# Reading a nanobody interface with PilG

Our target was the twitching motility protein PilG: MRLQRICLVDDARAMQTLANRVLVQQLGKELVVASNGFEALDVINTTEPDACFIDVDMPELNGLQLVSIIRANPKFEKMPIAMLSSAASIFDHQKGLIAGADRYLTKPFSKDSIEAALKEMEAMYE

The starting nanobody, numbered sequentially along its chain, was: DVQLQESGGGSVQAGGSLTLSCTASGLNVGLLLIGWYRQAPGKERELIATITPDGIPNYKDSVQGRFIITRDNTGDNTKSTVTLQMNRLKPEDTAVYYCNTVDIVTFESTWGQGTRVTVSS

The two are predicted to dock like this:
């Protein structure tokens, strides 16, 4: 299954701009953006994205809490989720997996790292 | 349907304190994520404090240590009152403050009408 609608949950304008350049302009995907975990739940509910990239380090509702809430909803139980971190640490990686995330990526994105993540997420539907 | 009632805004001098209140009423309001946004003149609305159904608070760095969010739910989960105690207020805290709820089962959200807070120097 090819992923088309991608949700980014990240409050950083630079990351939102970069995601638009890579996902929309270079890869031809549809991008929906949420700037915090509260907005993210509404965006996910209303747009039903095929996959999400979620920032770990959101202070108001952190990415781990958000992933746990998403996984509790049967509609999105199997939706691929990648966590984003400014620095990959083994501690944050393990917490993300326990919360229900499928992958971790280090910010900032490249076209190659996003494409690789998307291909692995698509393979999870197989 | 969730109904929200906000209160507690007003004017205060720098260094003062204010308490905002948001009461959510409805079915199963104990399952709501409840938070406070604020919007200063000419600025984007920002989420500044949240509290989970089980009472875990989180804060934006700009208010951490000055603002305290707490939550009290009725035993039948038909009312949830969230309080934002704002201490050591600064002129940059001047904004309209909005209560927002998100249902963790349905992901549906509800917004308050906003409460003005003015902090004078």
């Amino acid at each position: 299954m090819r992923l088309q609608r991608i949700c980014l949950v990240d409050d950083a304008r630079a990351m939102q701009t970069l995601a638009n350049r890579v996902l929309v302009q270079q890869l031809g995907k549809e991008l929906v953006v949420a700037s915090n975990g509260f907005e993210a739940l509404d965006v996910i509910n209303t747009t039903e994205p095929d996959a999400c990239f979620i920032d770990v380090d959101m202070p108001e509702l952190n990415g781990l809490q958000l992933v746990s809430i998403i996984r509790a909803n049967p509609k999105f139980e199997k939706m691929p989720i990648a966590m984003l971190s400014s620095a990959a640490s083994i501690f944050d990686h393990q917490k993300g997996l326990i919360a229900g995330a499928d992958r971790y990526l280090t910010k900032p994105f490249s076209k190659d790292s996003i494409e690789a993540a998307l291909k692995e997420m698509e393979a999870m539907y197989e | 349907d969730v109904q929200l009632q906000e209160s507690g805004g007003g004017s205060v001098q720098a260094g003062g304190s204010l308490t905002l209140s948001c009461t959510a009423s409805g079915l199963n309001v104990g399952l709501l994520l409840i938070g406070w946004y604020r919007q200063a003149p000419g600025k984007e609305r920002e989420l500044i404090a949240t509290i989970t159904p089980d009472g875990i608070p989180n804060y934006k760095d700009s208010v951490q240590g000055r603002f305290i969010i707490t939550r009290d739910n009725t035993g039948d989960n038909t009312k949830s009152t969230v309080t934002l105690q704002m201490n050591r207020l600064k002129p940059e805290d001047t904004a309209v403050y909005y209560c927002n709820t998100v249902d963790i089962v349905t992901f549906e959200s509800t917004w308050g009408q906003g409460t003005r807070v003015t902090v004078s120097s």

Every structure here was computed, so take each effect on binding as a prediction rather than a measurement.

## CDR3 and the surface around PilG's Phe38

The first trial made the replacement Val105Arg in the nanobody's CDR3, and it was expected to enhance affinity. Both residues hydrogen-bonded to PilG's Asn73 through their backbone, so the contacts did not explain the gain. Perhaps arginine's polar end suited this spot better than a hydrophobic group. This design became the incumbent, the best so far, on which the next trial was built and against which it was judged.

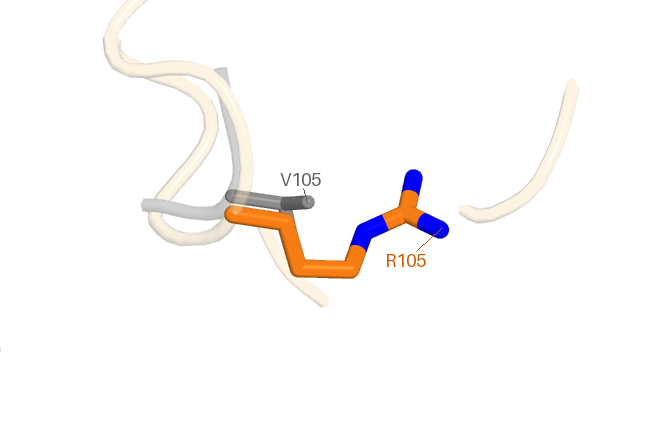
Val105Arg, with the old side chain in gray and the new in orange; target residues, blue in the close-ups, are too distant to appear here. Dashes in these pictures mark polar contacts in a single prediction; the text follows the consensus of the predictions, so the two can differ.

Nearby in CDR3 came Val102Gln, which was expected to reduce affinity sharply. Valine had rested against the target's Phe38 and Leu41, and with glutamine no reliable binding arrangement emerged. A polar amide probably made a poor partner for those hydrophobic side chains. Valine stayed.

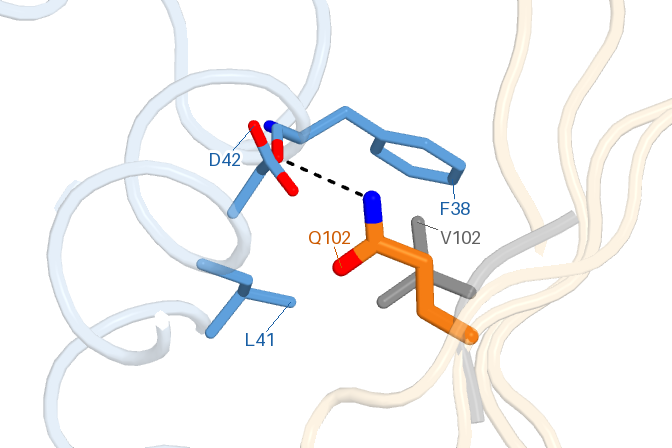
Val102Gln beside PilG's Phe38, Leu41 and Asp42.

What about Gly35Gln, in CDR1? A large reduction in affinity was expected. Glycine had only grazed PilG's Phe38, and the variant could not be placed with confidence. There may simply have been no room for a long side chain.

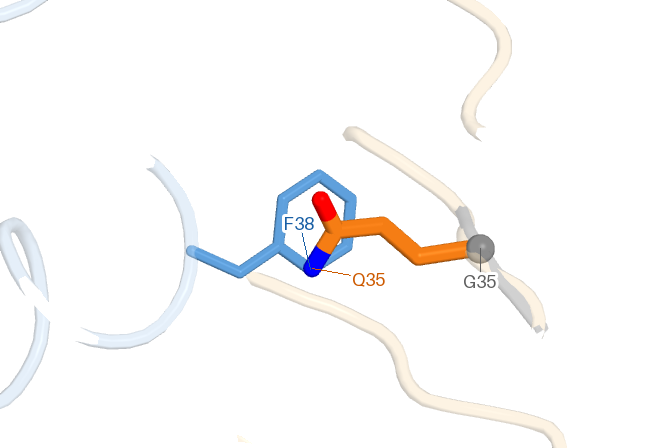
Gly35Gln, laid onto the earlier design's pose, near PilG's Phe38.

## CDR2 and CDR3, from PilG's Glu60 to Phe76

Moving to CDR2, Asn58Thr was expected to reduce affinity. Threonine lay against the target's Glu60, as asparagine had, but the nanobody's Leu33 lost contact with PilG's Ile69. The branched side chain may have shifted the fit elsewhere.

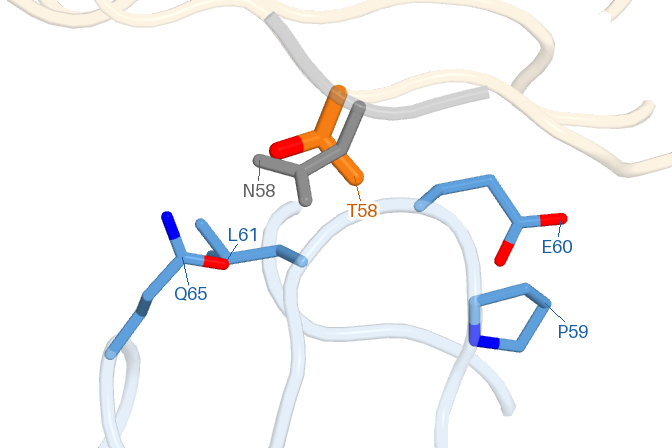
Asn58Thr with PilG's Pro59, Glu60, Leu61 and Gln65.

The next trial paired Asn58Pro with Ile104Arg in CDR3, and expected affinity fell steeply. The original residues had touched PilG's Glu60 and Ile69, respectively, while the variant gave no trustworthy complex. Proline could have strained the backbone, or arginine could have spoiled a hydrophobic contact, but we cannot separate the two.

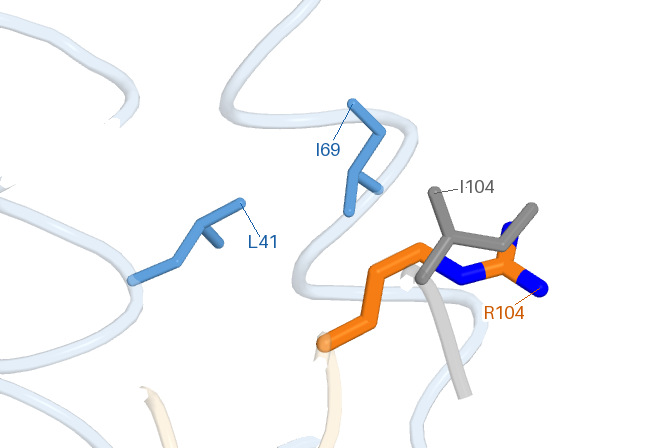
Ile104Arg, laid onto the earlier design's pose, near PilG's Leu41 and Ile69.

Further along CDR3, Phe107Arg was expected to reduce affinity greatly. Consider where that ring had been sitting: among PilG's Leu41, Ile44, Asn45, Ile69, Ile70, Asn73 and Phe76, a largely hydrophobic pocket. With arginine, the nanobody's placement became uncertain, plausibly because burying a charge there was costly.

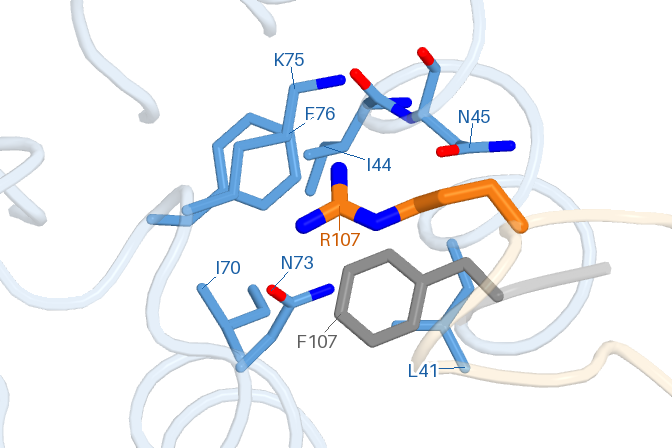
Phe107Arg, laid onto the earlier design's pose, among PilG residues including Leu41, Ile44, Ile70 and Phe76.

Back in CDR2, Thr52His and Asn58Lys together were expected to reduce affinity. Threonine had brushed the target's Gln65, and histidine added only a glancing contact with Leu61. Lysine stayed against PilG's Glu60 without forming a salt bridge, while the nanobody's Leu33 lost the target's Leu61. Putting opposite charges side by side was evidently not enough, and neither replacement was kept.

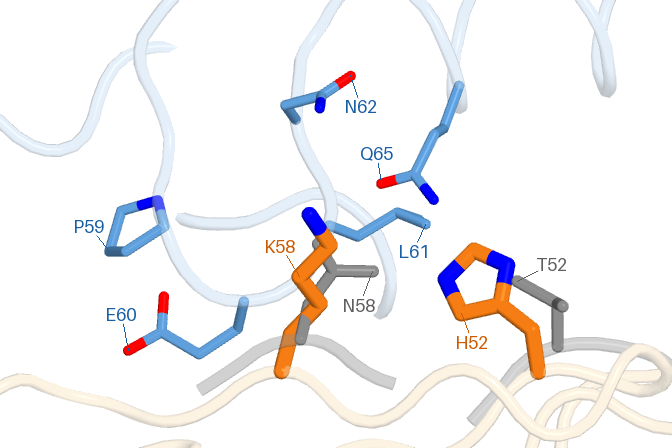
Thr52His and Asn58Lys near PilG's Glu60, Leu61 and Gln65.

## CDR1 and CDR3 along PilG's Phe38 helix

With Ile34Leu in CDR1, expected affinity was essentially unchanged. Both side chains only skimmed PilG's Phe38, so exchanging these similar residues presumably altered little. The incumbent kept isoleucine.

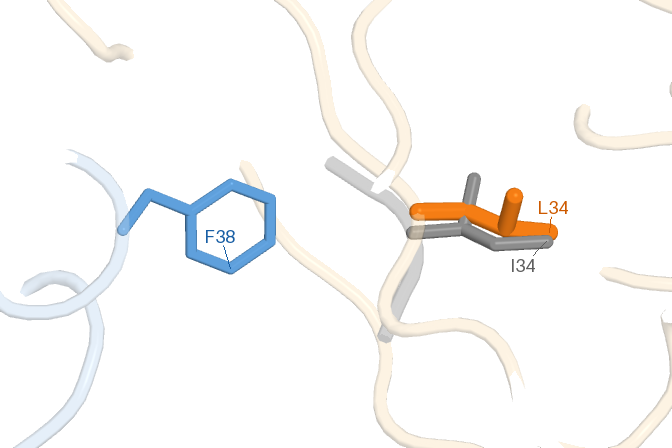
Ile34Leu beside PilG's Phe38.

Then came Val102Lys with Asp103Asn in CDR3, a pair expected to enhance affinity. Lysine preserved valine's contacts with PilG's Phe38 and Leu41 and added a salt bridge to Asp42. Its long hydrocarbon stem could plausibly cover the hydrophobic surface while delivering a positive charge, which glutamine could not do. Position 103 had no consistent target contact before or after, although its contribution was never isolated.

Elsewhere, the nanobody's Tyr37 gained a hydrogen bond to PilG's Glu39, and its Asn100 settled against Phe38. Its Leu33, Leu47 and Thr50 lost packing against the target's Ile69, Asn36 and Glu60, respectively. Both replacements joined Arg105 in the incumbent.

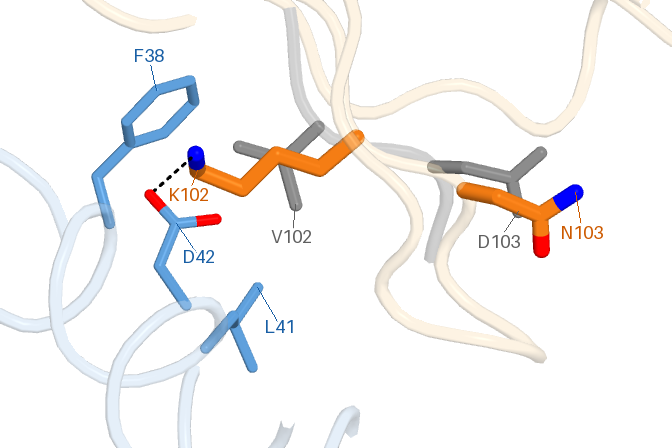
Val102Lys and Asp103Asn with PilG's Phe38, Leu41 and Asp42.

In the same loop, Asn100Asp with Lys102Gly was expected to reduce affinity severely. Both original residues had touched PilG's Phe38, and no dependable complex was found without them. Glycine removed the side chain that reached the target's Leu41 and Asp42, while aspartate brought negative charge toward an already acidic helix. Either could have done the damage.

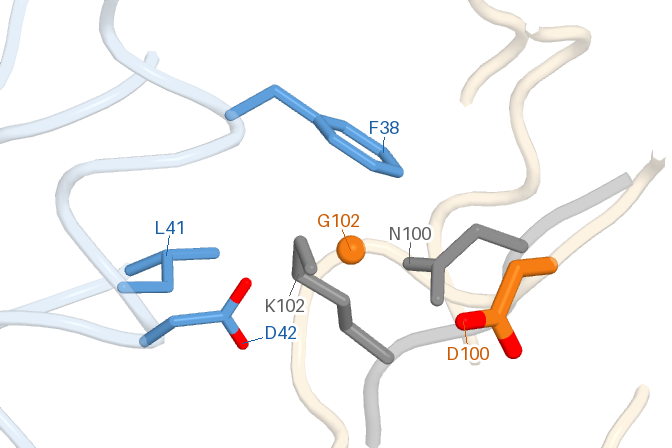
Asn100Asp and Lys102Gly, laid onto the earlier design's pose, near PilG's Phe38, Leu41 and Asp42.

## PilG's Glu60 loop and the pocket beside Asn73

For Asn58Asp in CDR2, the expectation was reduced affinity. In the incumbent, asparagine lay against PilG's Glu60 and hydrogen-bonded to Gln65. Aspartate traded that bond for one to Glu60's backbone, but also put two negative charges close together. The nanobody's Thr50 lost its hydrogen bond to that backbone, and its Lys60 lost a salt bridge to the same glutamate. Repulsion seems a likely cause, despite added packing between the nanobody's Lys102 and PilG's Asp42.

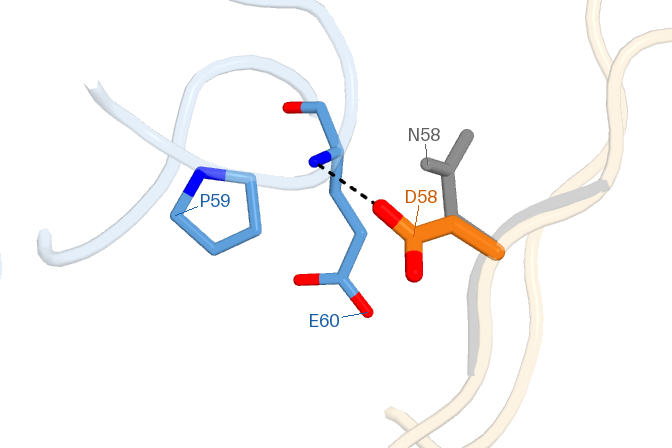
Asn58Asp near PilG's Pro59 and Glu60, with the old binder laid onto the new pose.

Returning to CDR3, Phe107Trp was expected to reduce affinity. Tryptophan touched the same pocket residues as phenylalanine, but the nanobody's Tyr37 lost its bond to PilG's Glu39, and its Ile104 came away from Ile69. Accommodating the larger ring may have displaced other parts of the binder.

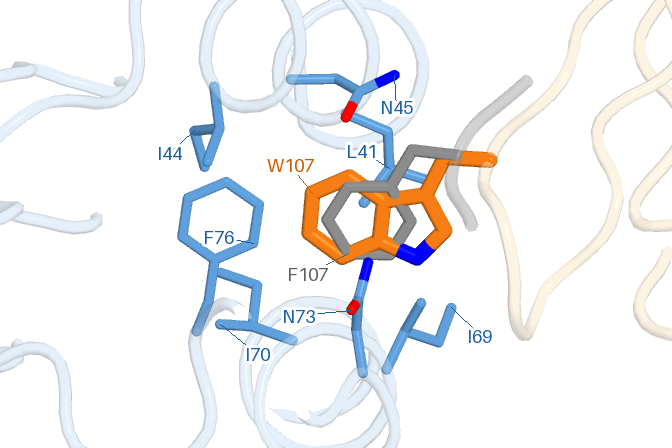
Phe107Trp among PilG's Leu41, Ile44, Asn45, Ile69, Ile70, Asn73 and Phe76.

And Phe107Ile? Here the expected reduction in affinity was large. Where phenylalanine had occupied the pocket, isoleucine yielded no convincing placement. Being hydrophobic was apparently insufficient without the ring's reach and flat shape.

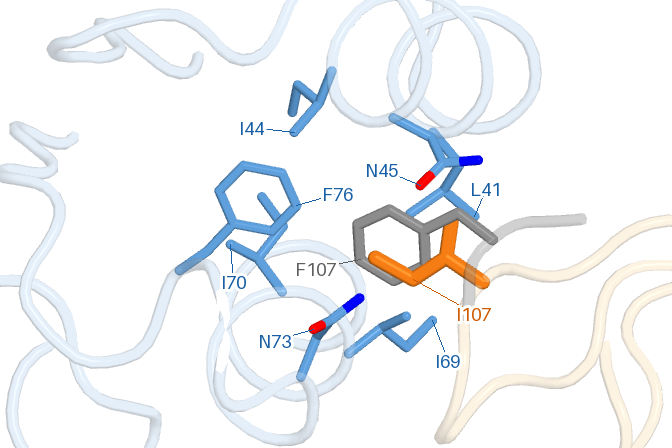
Phe107Ile among PilG residues including Leu41, Ile44, Ile69 and Phe76.

Two residues earlier, Arg105Leu was expected to reduce affinity. The backbone hydrogen bond to PilG's Asn73 survived, so again the contacts offered no explanation. Still, both valine and leucine had now trailed arginine, suggesting a preference for a polar or positive side chain.

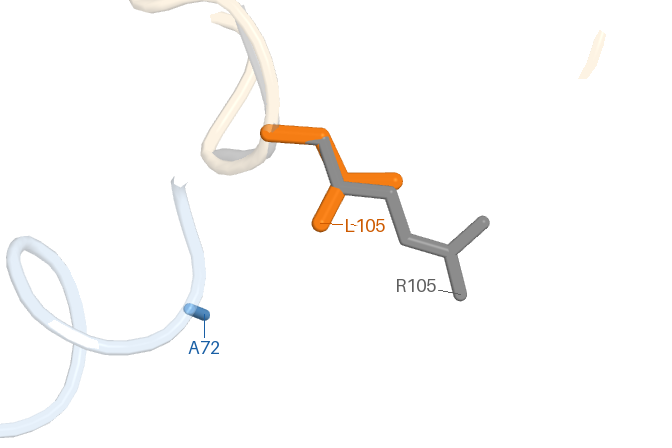
Arg105Leu beside PilG's Ala72.

Combining Thr50Pro in CDR2 with Phe107Tyr in CDR3 was expected to reduce affinity drastically. Threonine had touched PilG's Phe38 and hydrogen-bonded to the backbone of Glu60, and the variant had no well-defined bound position. Proline cannot donate that bond, and tyrosine would bring a hydroxyl into phenylalanine's hydrophobic pocket. Neither was tested alone, and the incumbent stood.

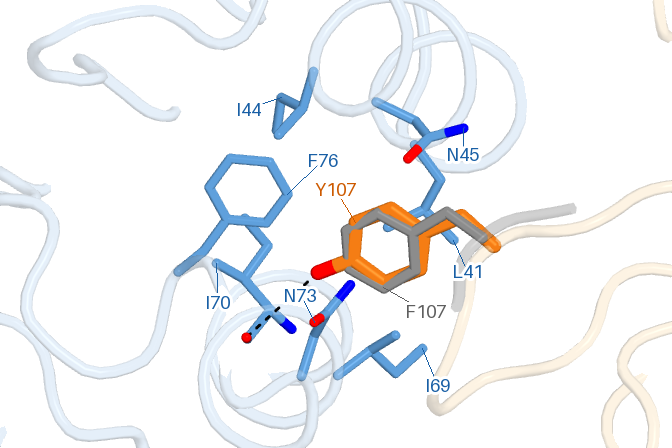
Phe107Tyr among PilG residues including Leu41, Ile44, Ile70 and Phe76.

## CDR1 and the rim of the interface

In CDR1, Leu33Val was expected to enhance affinity. Leucine had touched PilG's Phe38 and Leu61, whereas valine kept only Phe38. But notice what happened around it: the nanobody's Leu47, Asn58 and Lys102 gained packing against the target's Asn36, Leu61 and Asp42, respectively. A smaller side chain may have let the surfaces settle closer together. Valine entered the incumbent.

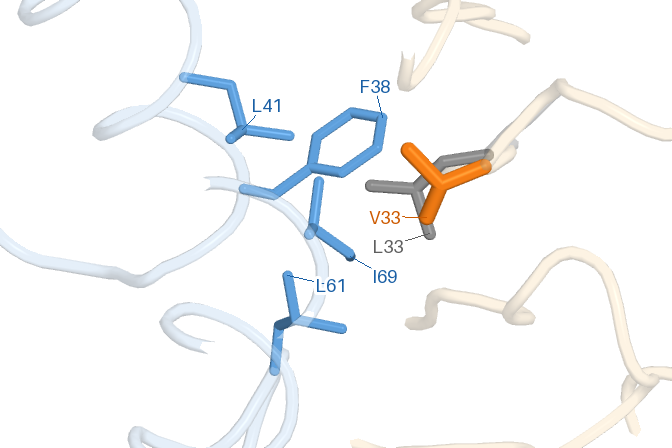
Leu33Val with PilG's Phe38, Leu41, Leu61 and Ile69.

Next, Val33Phe came with Ile56Ser in CDR2, and reduced affinity was expected. Phenylalanine reached both Phe38 and Leu61 on PilG, while serine gave up isoleucine's faint contact with Gln65. The nanobody's Leu47 lost the target's Asn36 and Glu60, and its Thr50 lost the bond to Glu60's backbone. Bulk at position 33 may have held the surfaces apart, though serine could share the blame. Neither was kept.

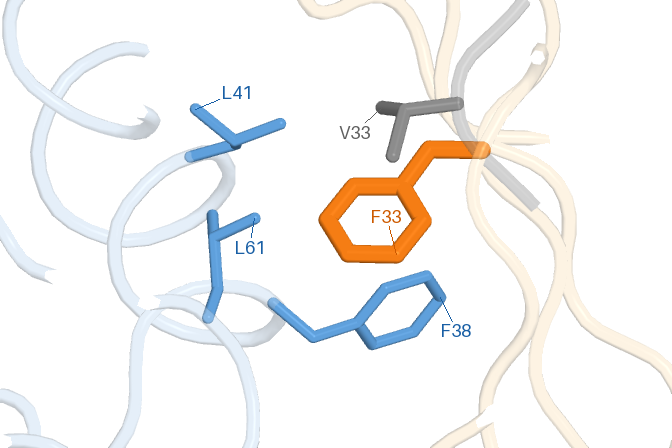
Val33Phe beside PilG's Phe38, Leu41 and Leu61.

The CDR3 replacement Glu108Gln was expected to leave affinity about the same. Neither residue made lasting contact with the target. The salt bridge from the nanobody's Lys60 to PilG's Glu60 disappeared, suggesting that it was not essential. The incumbent retained glutamate.

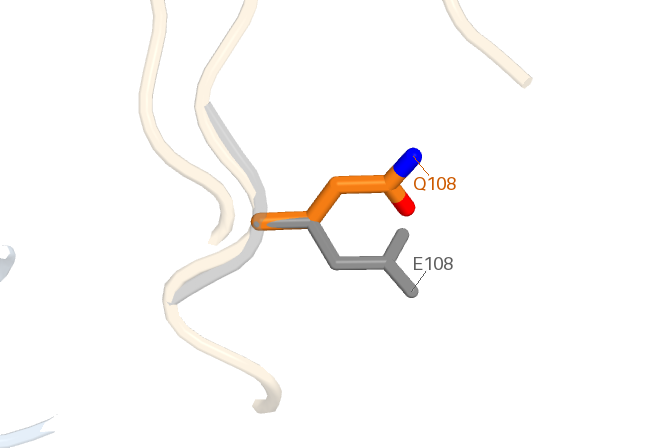
Glu108Gln, with no target residue near enough to be drawn.

## The whole interface

The best design overall carried Leu33Val, Val102Lys, Asp103Asn and Val105Arg. Together they were expected to enhance affinity greatly over the starting nanobody, and the interface was modelled with confidence.

Its sequence was: DVQLQESGGGSVQAGGSLTLSCTASGLNVGLLVIGWYRQAPGKERELIATITPDGIPNYKDSVQGRFIITRDNTGDNTKSTVTLQMNRLKPEDTAVYYCNTKNIRTFESTWGQGTRVTVSS

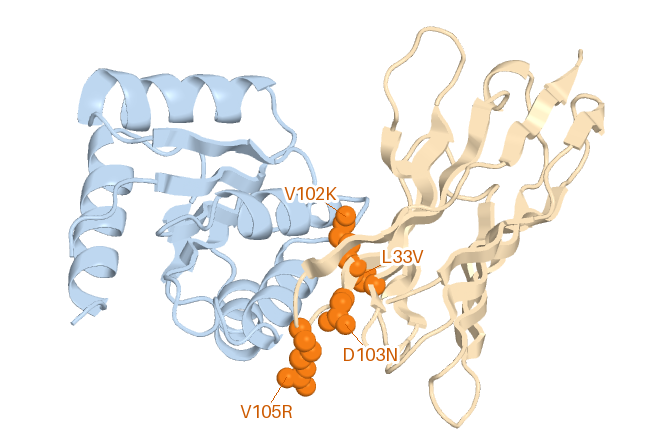
The final complex, with PilG in pale blue, the nanobody in pale orange and the side chains that differ from the start as orange spheres.

So what did PilG want from a binder? The predictions favored phenylalanine at nanobody position 107, in the pocket lined by the target's Leu41, Ile44, Ile70 and Phe76, with the binder's Ile104 nearby on Ile69. They favored surrounding PilG's Phe38 with the nanobody's compact Val33, along with Tyr37, Leu47, Thr50 and Asn100, while keeping glycine at 35. At binder position 102, the preferred design used lysine to combine hydrophobic packing with a salt bridge to PilG's Asp42.

Among the polar contacts, the predictions favored the nanobody's Arg105, which in the final model also hydrogen-bonded to the backbone of PilG's Ala72. They also favored keeping its Thr50 and Asn58, bonded to the target's Glu60 backbone and Gln65, respectively. They disfavored a charged, branched or oversized residue at binder position 107, glutamine at 35 or 102, valine or leucine at 105, and a negative charge at 58, beside PilG's Glu60.